Editing a minibinder against an Actinomycetes membrane protein

The target is an integral membrane protein from Actinomycetes, possibly a single domain of it: MNGALEGRDRWLVPLSLWGSFLANDGEEWLTMAATAPQTIERLGLSRRTPAALHRPSQRHVDVGIATMGLLCAAAAIDGVRTRGQGWLYQDVQLVFGVHGWGHLAAAAASGGYVTGVATSPTVVLPQWWWARRRLRRAGVADNARPVRAVALCGGWLLAAHGLSLAATRREQR

The starting binder is: MEEEKEKTIKELEFDLKELELMKDLVTLAYSRFQKSKNPDFSPEEIEKKEKAFKRAFEIFEGLLAIVKIENKEILEELK

A model of the two together, with the target as the first chain:
């Protein structure tokens, strides 16, 4: 028998993913435009990234975060509706949780502040561990598929950047 | 029945060890950041980072304490 989130966990566990997104991407909303050029330079990524992404405008950041927010909101809703069993919730939770280590790794490699690094260890990683524990304690089956999750979230991220670039194109001419 | 108790014990131990590992990795990342001593950052940026990592350490320590208590309670109920 596959278990499901019960009681308050039905709401708190999937909605904590949404709360974690708001905290982490809220940090990015505040700091990404100002810090992205330094991060790219310190990690040696200037030749590896399109020039349009080296100095993202605040509008670029706004559109990107709003677009990613749609995916995270859909995942949280899926988690509430399916009591944690939904594949959309589990895929997004997996990728979002893992990416918290990405912020820490980038900060360690660059030697300085990287957008999102303050909330990764204080919110994203604790939330991900806590969600996994609650799902395990409830006996919820592991319905996440890492390849599907990366394809979905990566594709959505590429689309978010595409929309941001389209949204800022007229202003750059 | 004994198989189910052993499964629960292993699960609780795994959860705690995973949390301890995460805390250690966050602490390691913080230690590396402090050693870099990047001169391009303002005192305000440095203070903000210091507060964030100190807060992260406190959160993981609090979680560890709570989880140890919760694990003991679950194990007592299995007896």
């Amino acid at each position: 028998m596959n278990g499901a989130l019960e009681g308050r966990d039905r709401w708190l566990v999937p909605l904590s993913l949404w709360g974690s997104f708001l905290a982490n991407d809220g940090e990015e909303w505040l700091t990404m435009a100002a810090t992205a050029p330094q991060t790219i330079e310190r990690l040696g990524l200037s030749r590896r990234t399109p020039a349009a992404l080296h100095r993202p405008s605040q509008r670029h950041v706004d559109v990107g975060i709003a677009t990613m927010g749609l995916l995270c909101a859909a995942a949280a809703i899926d988690g509430v509706r399916t009591r944690g069993q939904g594949w959309l919730y589990q895929d997004v939770q997996l990728v979002f949780g893992v990416h918290g280590w990405g912020h820490l790794a980038a900060a360690a490699a660059s030697g300085g502040y990287v957008t999102g690094v303050a909330t990764s260890p204080t919110v994203v990683l604790p939330q991900w561990w806590w969600a996994r524990r609650r799902l395990r304690r409830a006996g919820v089956a592991d319905n996440a598929r890492p390849v599907r999750a990366v394809a979905l979230c990566g594709g959505w991220l590429l689309a978010a950047h595409g929309l941001s670039l389209a949204a800022t194109r007229r202003e750059q001419r | 029945m004994e198989e189910e108790k052993e499964k629960t014990i292993k699960e609780l131990e795994f959860d705690l060890k995973e949390l301890e590992l995460m805390k250690d990795l966050v602490t390691l990342a913080y230690s590396r950041f402090q050693k870099s001593k990047n001169p391009d950052f303002s005192p305000e940026e440095i203070e903000k980072k210091e507060k964030a990592f100190k807060r992260a350490f406190e959160i993981f320590e609090g979680l560890l304490a709570i989880v140890k208590i919760e694990n003991k309670e679950i194990l007592e109920e299995l007896k």

Every structure and outcome here is a computed prediction, with nothing measured in a laboratory.

How does Ile66Met rate as a change to the binder's grip on the target?

Prediction: Neutral, most likely. Neither side chain makes steady contact from this spot on the binder's second helix, which may be why the swap matters little. Elsewhere, binder Glu11 loses its salt bridge to target Arg137. The starting design remains the incumbent, the best so far.

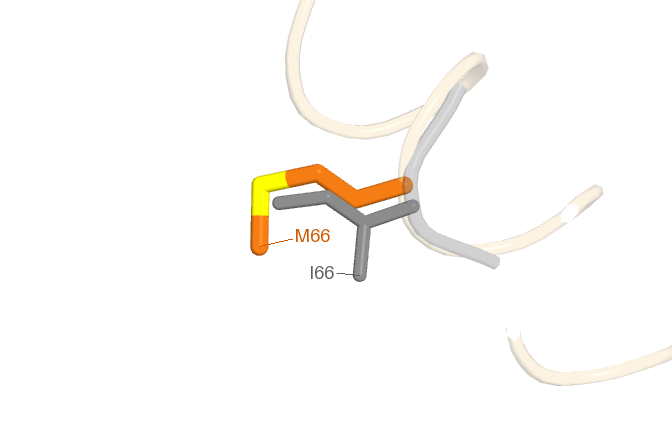
Ile66Met, with the old side chain gray and the new one orange; target residues, blue in these close-ups, are too distant to appear. The close-ups each come from a single predicted structure, whose polar contacts are dashed; the discussion ignores those that don't recur across predictions.

Would one expect a variant with Phe41Leu, Glu45Gln, Ala52Ile and Ala56Gly to bind less well than the incumbent?

Prediction: No, one would expect better binding. On the second helix, Ala52 touches only target Ala118, while the larger Ile52 also reaches target Tyr113 and Val117, plausibly burying more nonpolar surface. Gly56 eases away from target Pro121 and Thr122, loop residue 41 gives up its contacts, and position 45 has none either way. No single edit can take the credit, and all four carry forward.

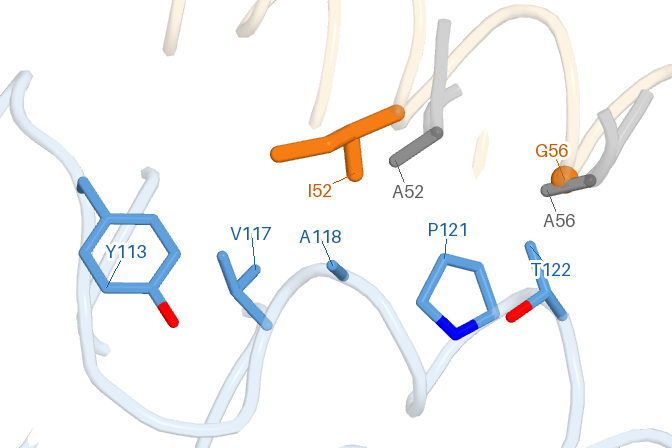
Ala52Ile and Ala56Gly with target Tyr113, Val117, Ala118, Pro121 and Thr122.

Would Met22Ile, Lys48Val and Val67Met together be a step backward?

Prediction: Yes, binding worsens greatly, and no reliable complex emerges. In the incumbent, Met22 on the first helix lies against target Trp101, Leu125 and Trp129, and Val67 on the second also meets Trp129; Lys48 has no steady partner. A shorter, branched isoleucine may fail to span methionine's site, though the edits cannot be separated. The incumbent stays.

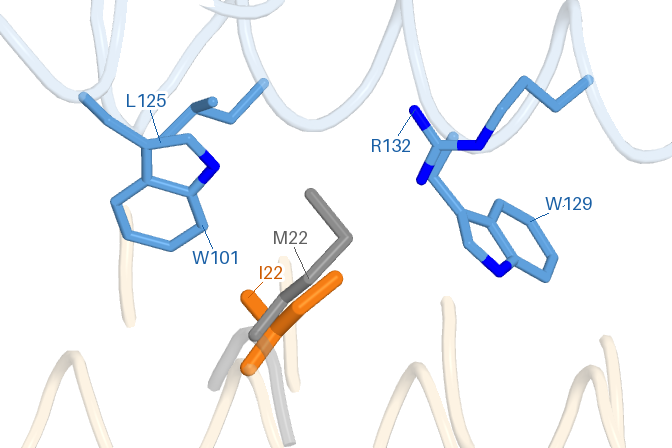
Met22Ile, laid onto the incumbent's pose, with target Trp101, Leu125, Trp129 and Arg132.

If a variant with Val26Leu, Asn38Trp and Lys49Met were built, would it beat the incumbent at binding?

Prediction: Most likely, yes. In the binder's loop, Asn38 only grazes target Arg42, whereas Trp38 rests on target Gly112 and Tyr113. Position 49 trades a hydrogen bond to the target's Gly111 backbone for contact with its Glu27 and Tyr113. Leu26 keeps target Pro121 but lets go of Trp101. Nonpolar cover around Tyr113 may explain the gain, and this variant becomes the incumbent.

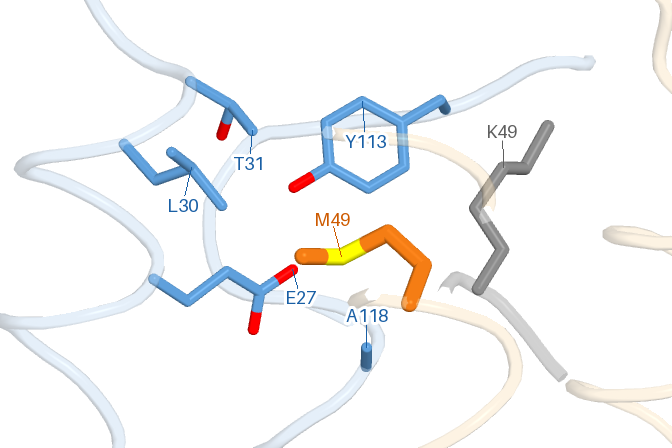
Lys49Met, with the old binder laid onto the new pose, beside target Glu27, Leu30, Thr31, Tyr113 and Ala118.

How would the combination of Glu18Lys, Lys48Arg, Leu63Asp and Glu70Thr rate for binding?

Prediction: Very harmful, most likely, with no dependable pose. The incumbent's Glu18 forms a salt bridge with target Arg132, and its Glu70 with target Arg133 and Arg134. Reversing one charge and removing the other probably suits this positive surface poorly. Asp63 also puts a charge where leucine meets target Trp129, while the edit at 48, beside target Leu30, is milder chemistry. None is kept.

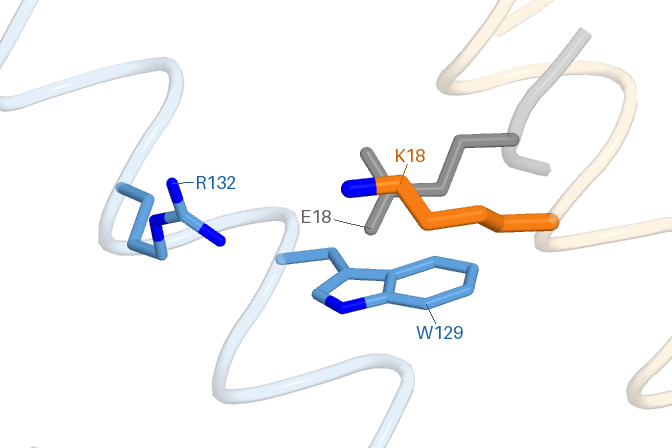
Glu18Lys with target Trp129 and Arg132.

Should we anticipate weaker binding from Glu11Asn, Ala29Val, Leu41Lys and Asn71Tyr?

Prediction: Yes, much weaker, and the binder finds no convincing placement. In the incumbent, Glu11 pairs with target Arg136, Asn71 hydrogen-bonds to target Arg133, Leu41 now nestles against target Thr31 and Tyr113, and Ala29 just brushes target Pro121. Losing an acid or adding a charge at a nonpolar contact could each hurt. The incumbent stands.

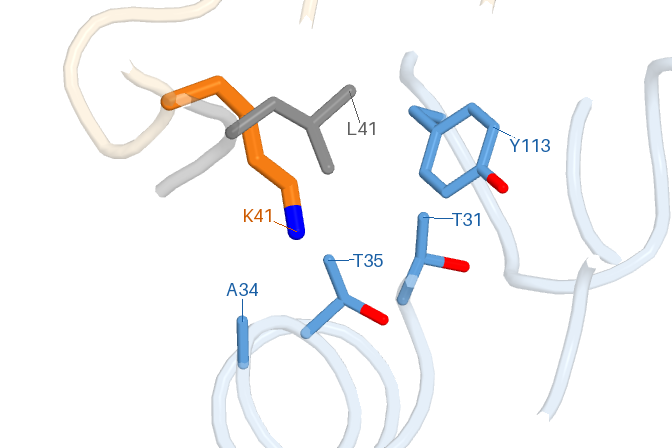
Leu41Lys, laid onto the incumbent's pose, with target Thr31, Ala34, Thr35 and Tyr113.

Would Glu11Gly, Leu12Phe, Lys48Arg and Phe60Leu set the binder back?

Prediction: Yes, a long way, leaving no trustworthy complex. Glycine cannot pair with target Arg136 and tends to loosen helices. Leu60 offers less surface than the phenylalanine lying on target Pro126, and Phe12 adds bulk near target Arg133. Any of these, or Arg48, could contribute, and all are dropped.

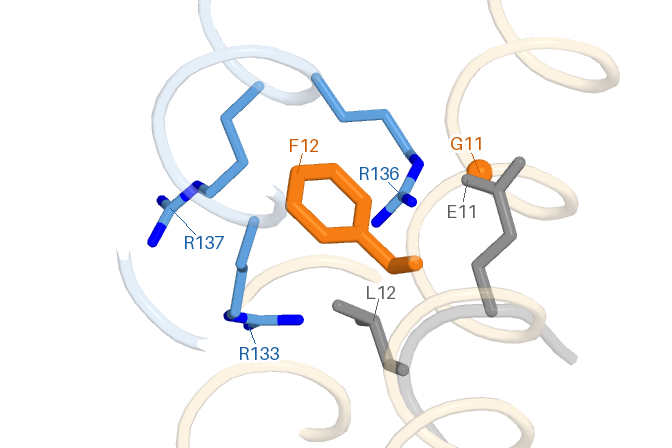
Leu12Phe and Glu11Gly with target Arg133, Arg136 and Arg137.

Suppose we made Leu19Met, Arg32Gln, Asp40Gly and Leu41Ala: would that outdo the incumbent?

Prediction: Probably not; it would fall far short, and the binder shifts. Met19 still meets target Trp129, and position 32 makes only glancing contact before and after. The binder's loop loses more: Gly40 lacks aspartate's hydrogen bond to target Gln38, and Ala41 no longer reaches target Thr31 or Tyr113. Those losses may contribute, and the incumbent is retained.

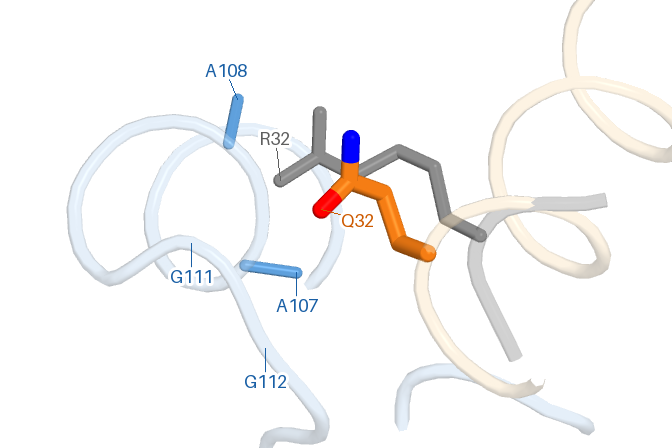
Arg32Gln with target Ala107, Ala108, Gly111 and Gly112.

What rating do Arg32Ile, Met49Lys, Phe60Ser and Val67Phe earn for binding?

Prediction: Strongly harmful, most likely, with no credible pose. Lys49 restores a charge where methionine touches target Glu27 and Tyr113, and Ile32 replaces a lightly engaged arginine. Ser60 removes the ring from target Pro126, while Phe67 may crowd target Trp129. The blame cannot be divided, and nothing carries forward.

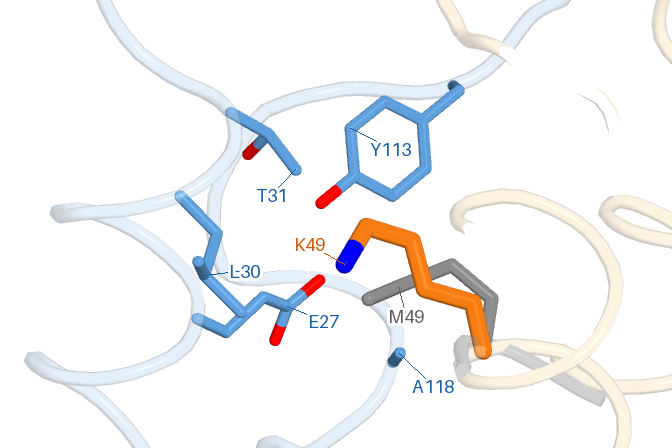
Met49Lys with target Glu27, Leu30, Thr31, Tyr113 and Ala118.

Would one expect Trp38Phe, Ile46Lys, Lys48Ile and Phe60Asn to weaken binding?

Prediction: Yes, severely, and the pose moves. Phe38 keeps target Tyr113 but exchanges Gly112 for the target's Thr35 and Gln38. Position 46 stays out of contact, and 48 stays against target Leu30. Small, polar Asn60 loses target Pro126 altogether, a recurring suspect though not an isolated one. The incumbent holds.

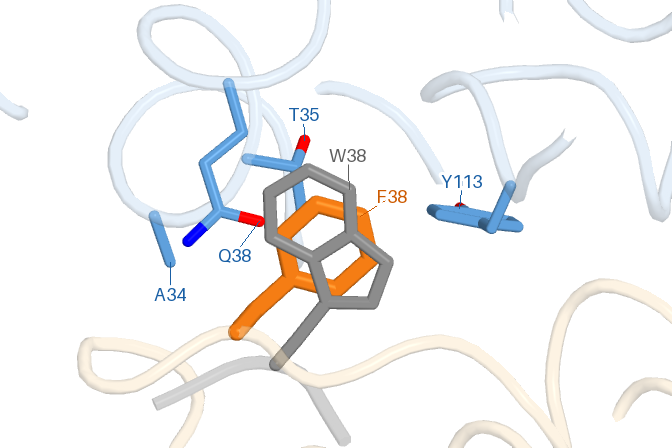
Trp38Phe, with the old binder laid onto the new pose, beside target Ala34, Thr35, Gln38 and Tyr113.

Would Ala29Tyr be a step backward for this binder?

Prediction: No, a step forward. Alanine on the first helix scarcely reaches target Pro121, but tyrosine settles against target Trp101, Leu104, Ala105 and Ala108. Its ring appears to fill a nonpolar stretch that the earlier valine was probably too short to cover. Binder Arg32 also gains a hydrogen bond to the target's Ala108 backbone. This is the new incumbent.

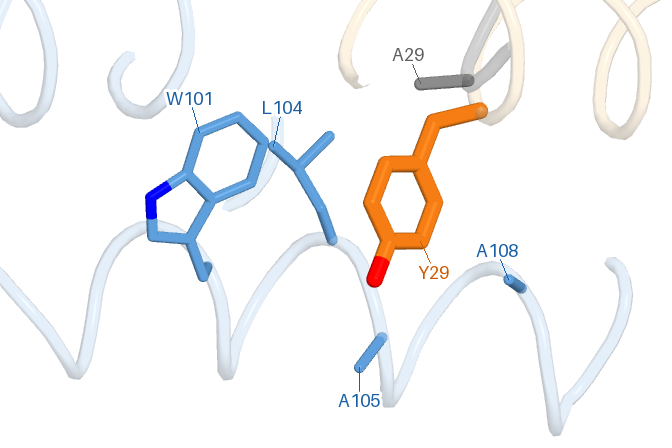
Ala29Tyr, with the old binder laid onto the new pose, beside target Trp101, Leu104, Ala105 and Ala108.

Assuming a variant with Asp15Glu, Ser36Ala, Phe60Lys and Ile74Val were built, would it bind better than the incumbent?

Prediction: Probably not; it would trail badly, in an altered pose. Glu15 adds a salt bridge to target Arg137 but loses aspartate's backbone hydrogen bond with target Trp129. Ala36 cannot make serine's hydrogen bond to target Gly111, and Val74 falls away from Arg137. Lys60 still touches target Pro126 and bonds to the Pro121 backbone, but leaves Leu125. New polar contacts apparently do not repay these losses, so the incumbent stays.

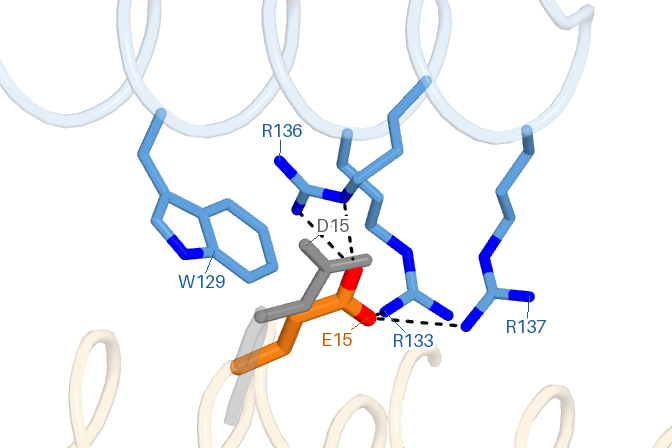
Asp15Glu with target Trp129, Arg133, Arg136 and Arg137.

How does Arg32Tyr alone rate for binding?

Prediction: Very harmful, most likely. Arg32, late in the first helix, lies along target Ala108 and hydrogen-bonds to its backbone; tyrosine merely skims target Gly111, and the binder repositions. A long, flexible donor seems to suit this spot better than a rigid ring. Arginine is kept.

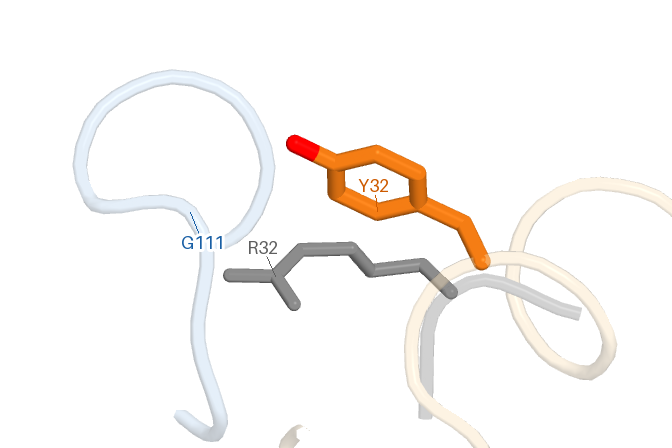
Arg32Tyr, with the old binder laid onto the new pose, beside target Gly111.

Is weaker binding to be anticipated from Glu11Gln?

Prediction: Yes, far weaker. Glutamine keeps the shape but not the charge, so the salt bridge to target Arg137 gives way to simple contact with target Arg136. Binder Asp15 also loses its backbone hydrogen bond with target Trp129. Since the Arg137 bridge vanished harmlessly with Ile66Met, what matters may be negative charge near these arginines more than one particular pairing. Glu11 stays.

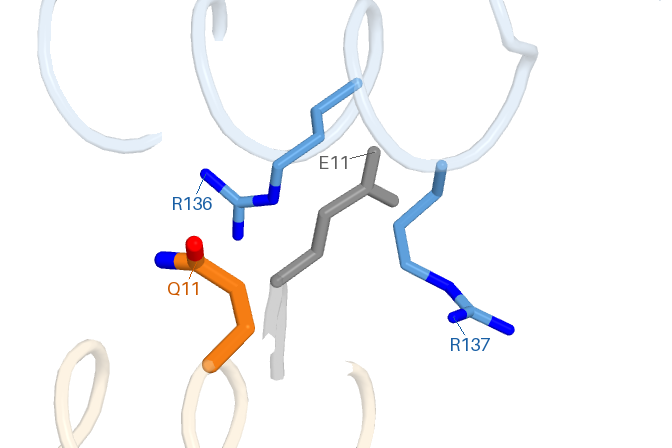
Glu11Gln with target Arg136 and Arg137.

Would Leu12Val, Leu19Val, Phe33Leu and Arg55Lys cost the binder ground?

Prediction: Yes, a great deal, and no reliable pose remains. Each edit shrinks a contacting side chain: Leu12 meets target Arg137, Leu19 target Trp129, Phe33 target Leu104, Ala107 and Ala108, and Arg55 target Thr122. Modest gaps may add up, even with the chemistry conserved. The incumbent is unchanged.

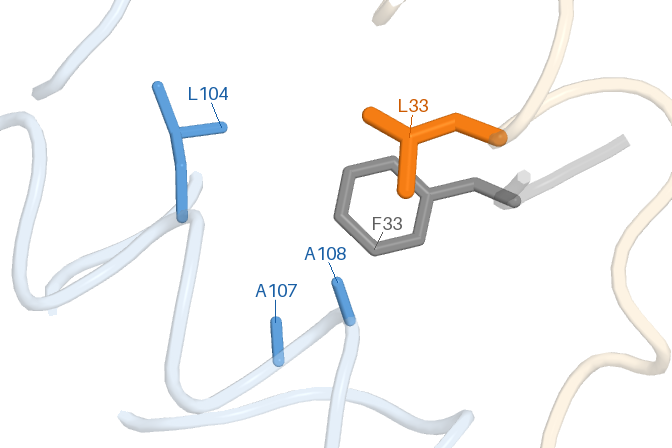
Phe33Leu, laid onto the incumbent's pose, with target Leu104, Ala107 and Ala108.

If built, would a variant with Glu18Gln, Leu19Phe, Asp40Ser and Phe60Gly beat the incumbent?

Prediction: Probably not; it would fall far behind, without a convincing complex. It removes the charges that pair Glu18 with target Arg132 and Arg136, and Asp40 with target Arg42. It also adds bulk beside target Trp129 and strips the side chain covering target Leu125 and Pro126. Any could be responsible, and none is adopted.

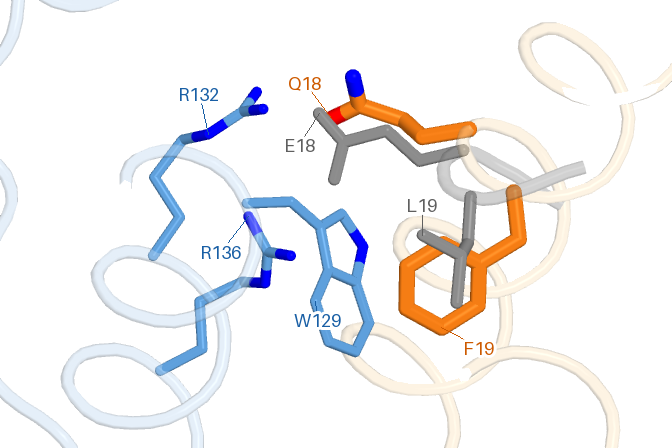
Glu18Gln and Leu19Phe, laid onto the incumbent's pose, with target Trp129, Arg132 and Arg136.

How do Asp15Asn, Leu25Glu, Asp40Asn and Val67Asp rate for binding?

Prediction: Highly harmful, most likely, with no dependable placement. Acids disappear opposite target Arg133, Arg136 and Arg42, and appear where Leu25 and Val67 touch target Trp101 and Trp129. Net charge is unchanged, which suggests that where the acids sit matters. The incumbent stays.

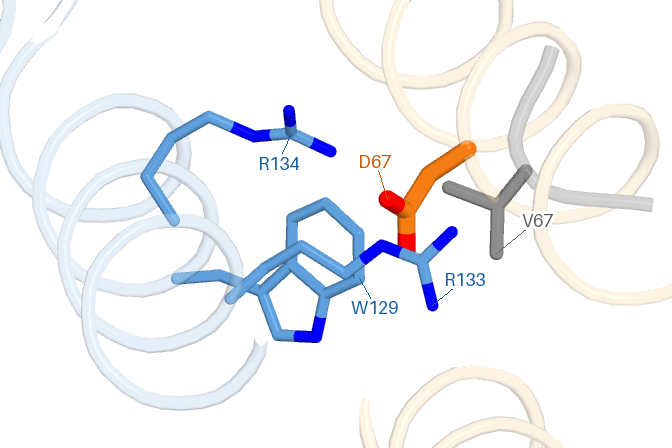
Val67Asp, laid onto the incumbent's pose, with target Trp129, Arg133 and Arg134.

The best design overall carries Val26Leu, Ala29Tyr, Asn38Trp, Phe41Leu, Glu45Gln, Lys49Met, Ala52Ile and Ala56Gly. It is predicted to bind far better than the start, with a confidently modelled interface: MEEEKEKTIKELEFDLKELELMKDLLTLYYSRFQKSKWPDLSPEQIEKMEKIFKRGFEIFEGLLAIVKIENKEILEELK

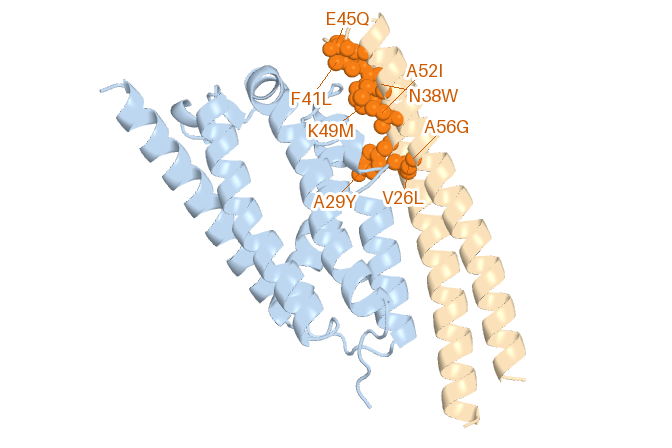
The final complex, with the target pale blue, the binder pale orange and side chains that differ from the start as orange spheres.

What does this target want from a binder? The predictions favor acids facing its arginines: binder Glu11, Asp15, Glu18 and Glu70 opposite the cluster from Arg132 to Arg137, and Asp40 opposite Arg42. They favor nonpolar side chains through the middle, with binder Leu19, Met22, Leu25, Phe60, Leu63 and Val67 covering target Trp101, Leu125, Pro126 and Trp129. Further along, they favor binder Tyr29 and Phe33 on the target helix bearing Leu104 and Ala108, Arg32 bonded to that helix's backbone, and Trp38, Leu41, Met49 and Ile52 around target Tyr113 and Ala118.

Single edits support Glu11, Tyr29 and Arg32 most directly; the rest is inferred from contacts and grouped edits. The predictions argue against neutralizing the acids, putting charges on the tryptophans, trimming side chains that already fit, or replacing Phe60 or Val67. They favor added bulk where it reaches uncovered nonpolar surface, as at binder position 29, but not where it displaces a hydrogen bond, as at 32.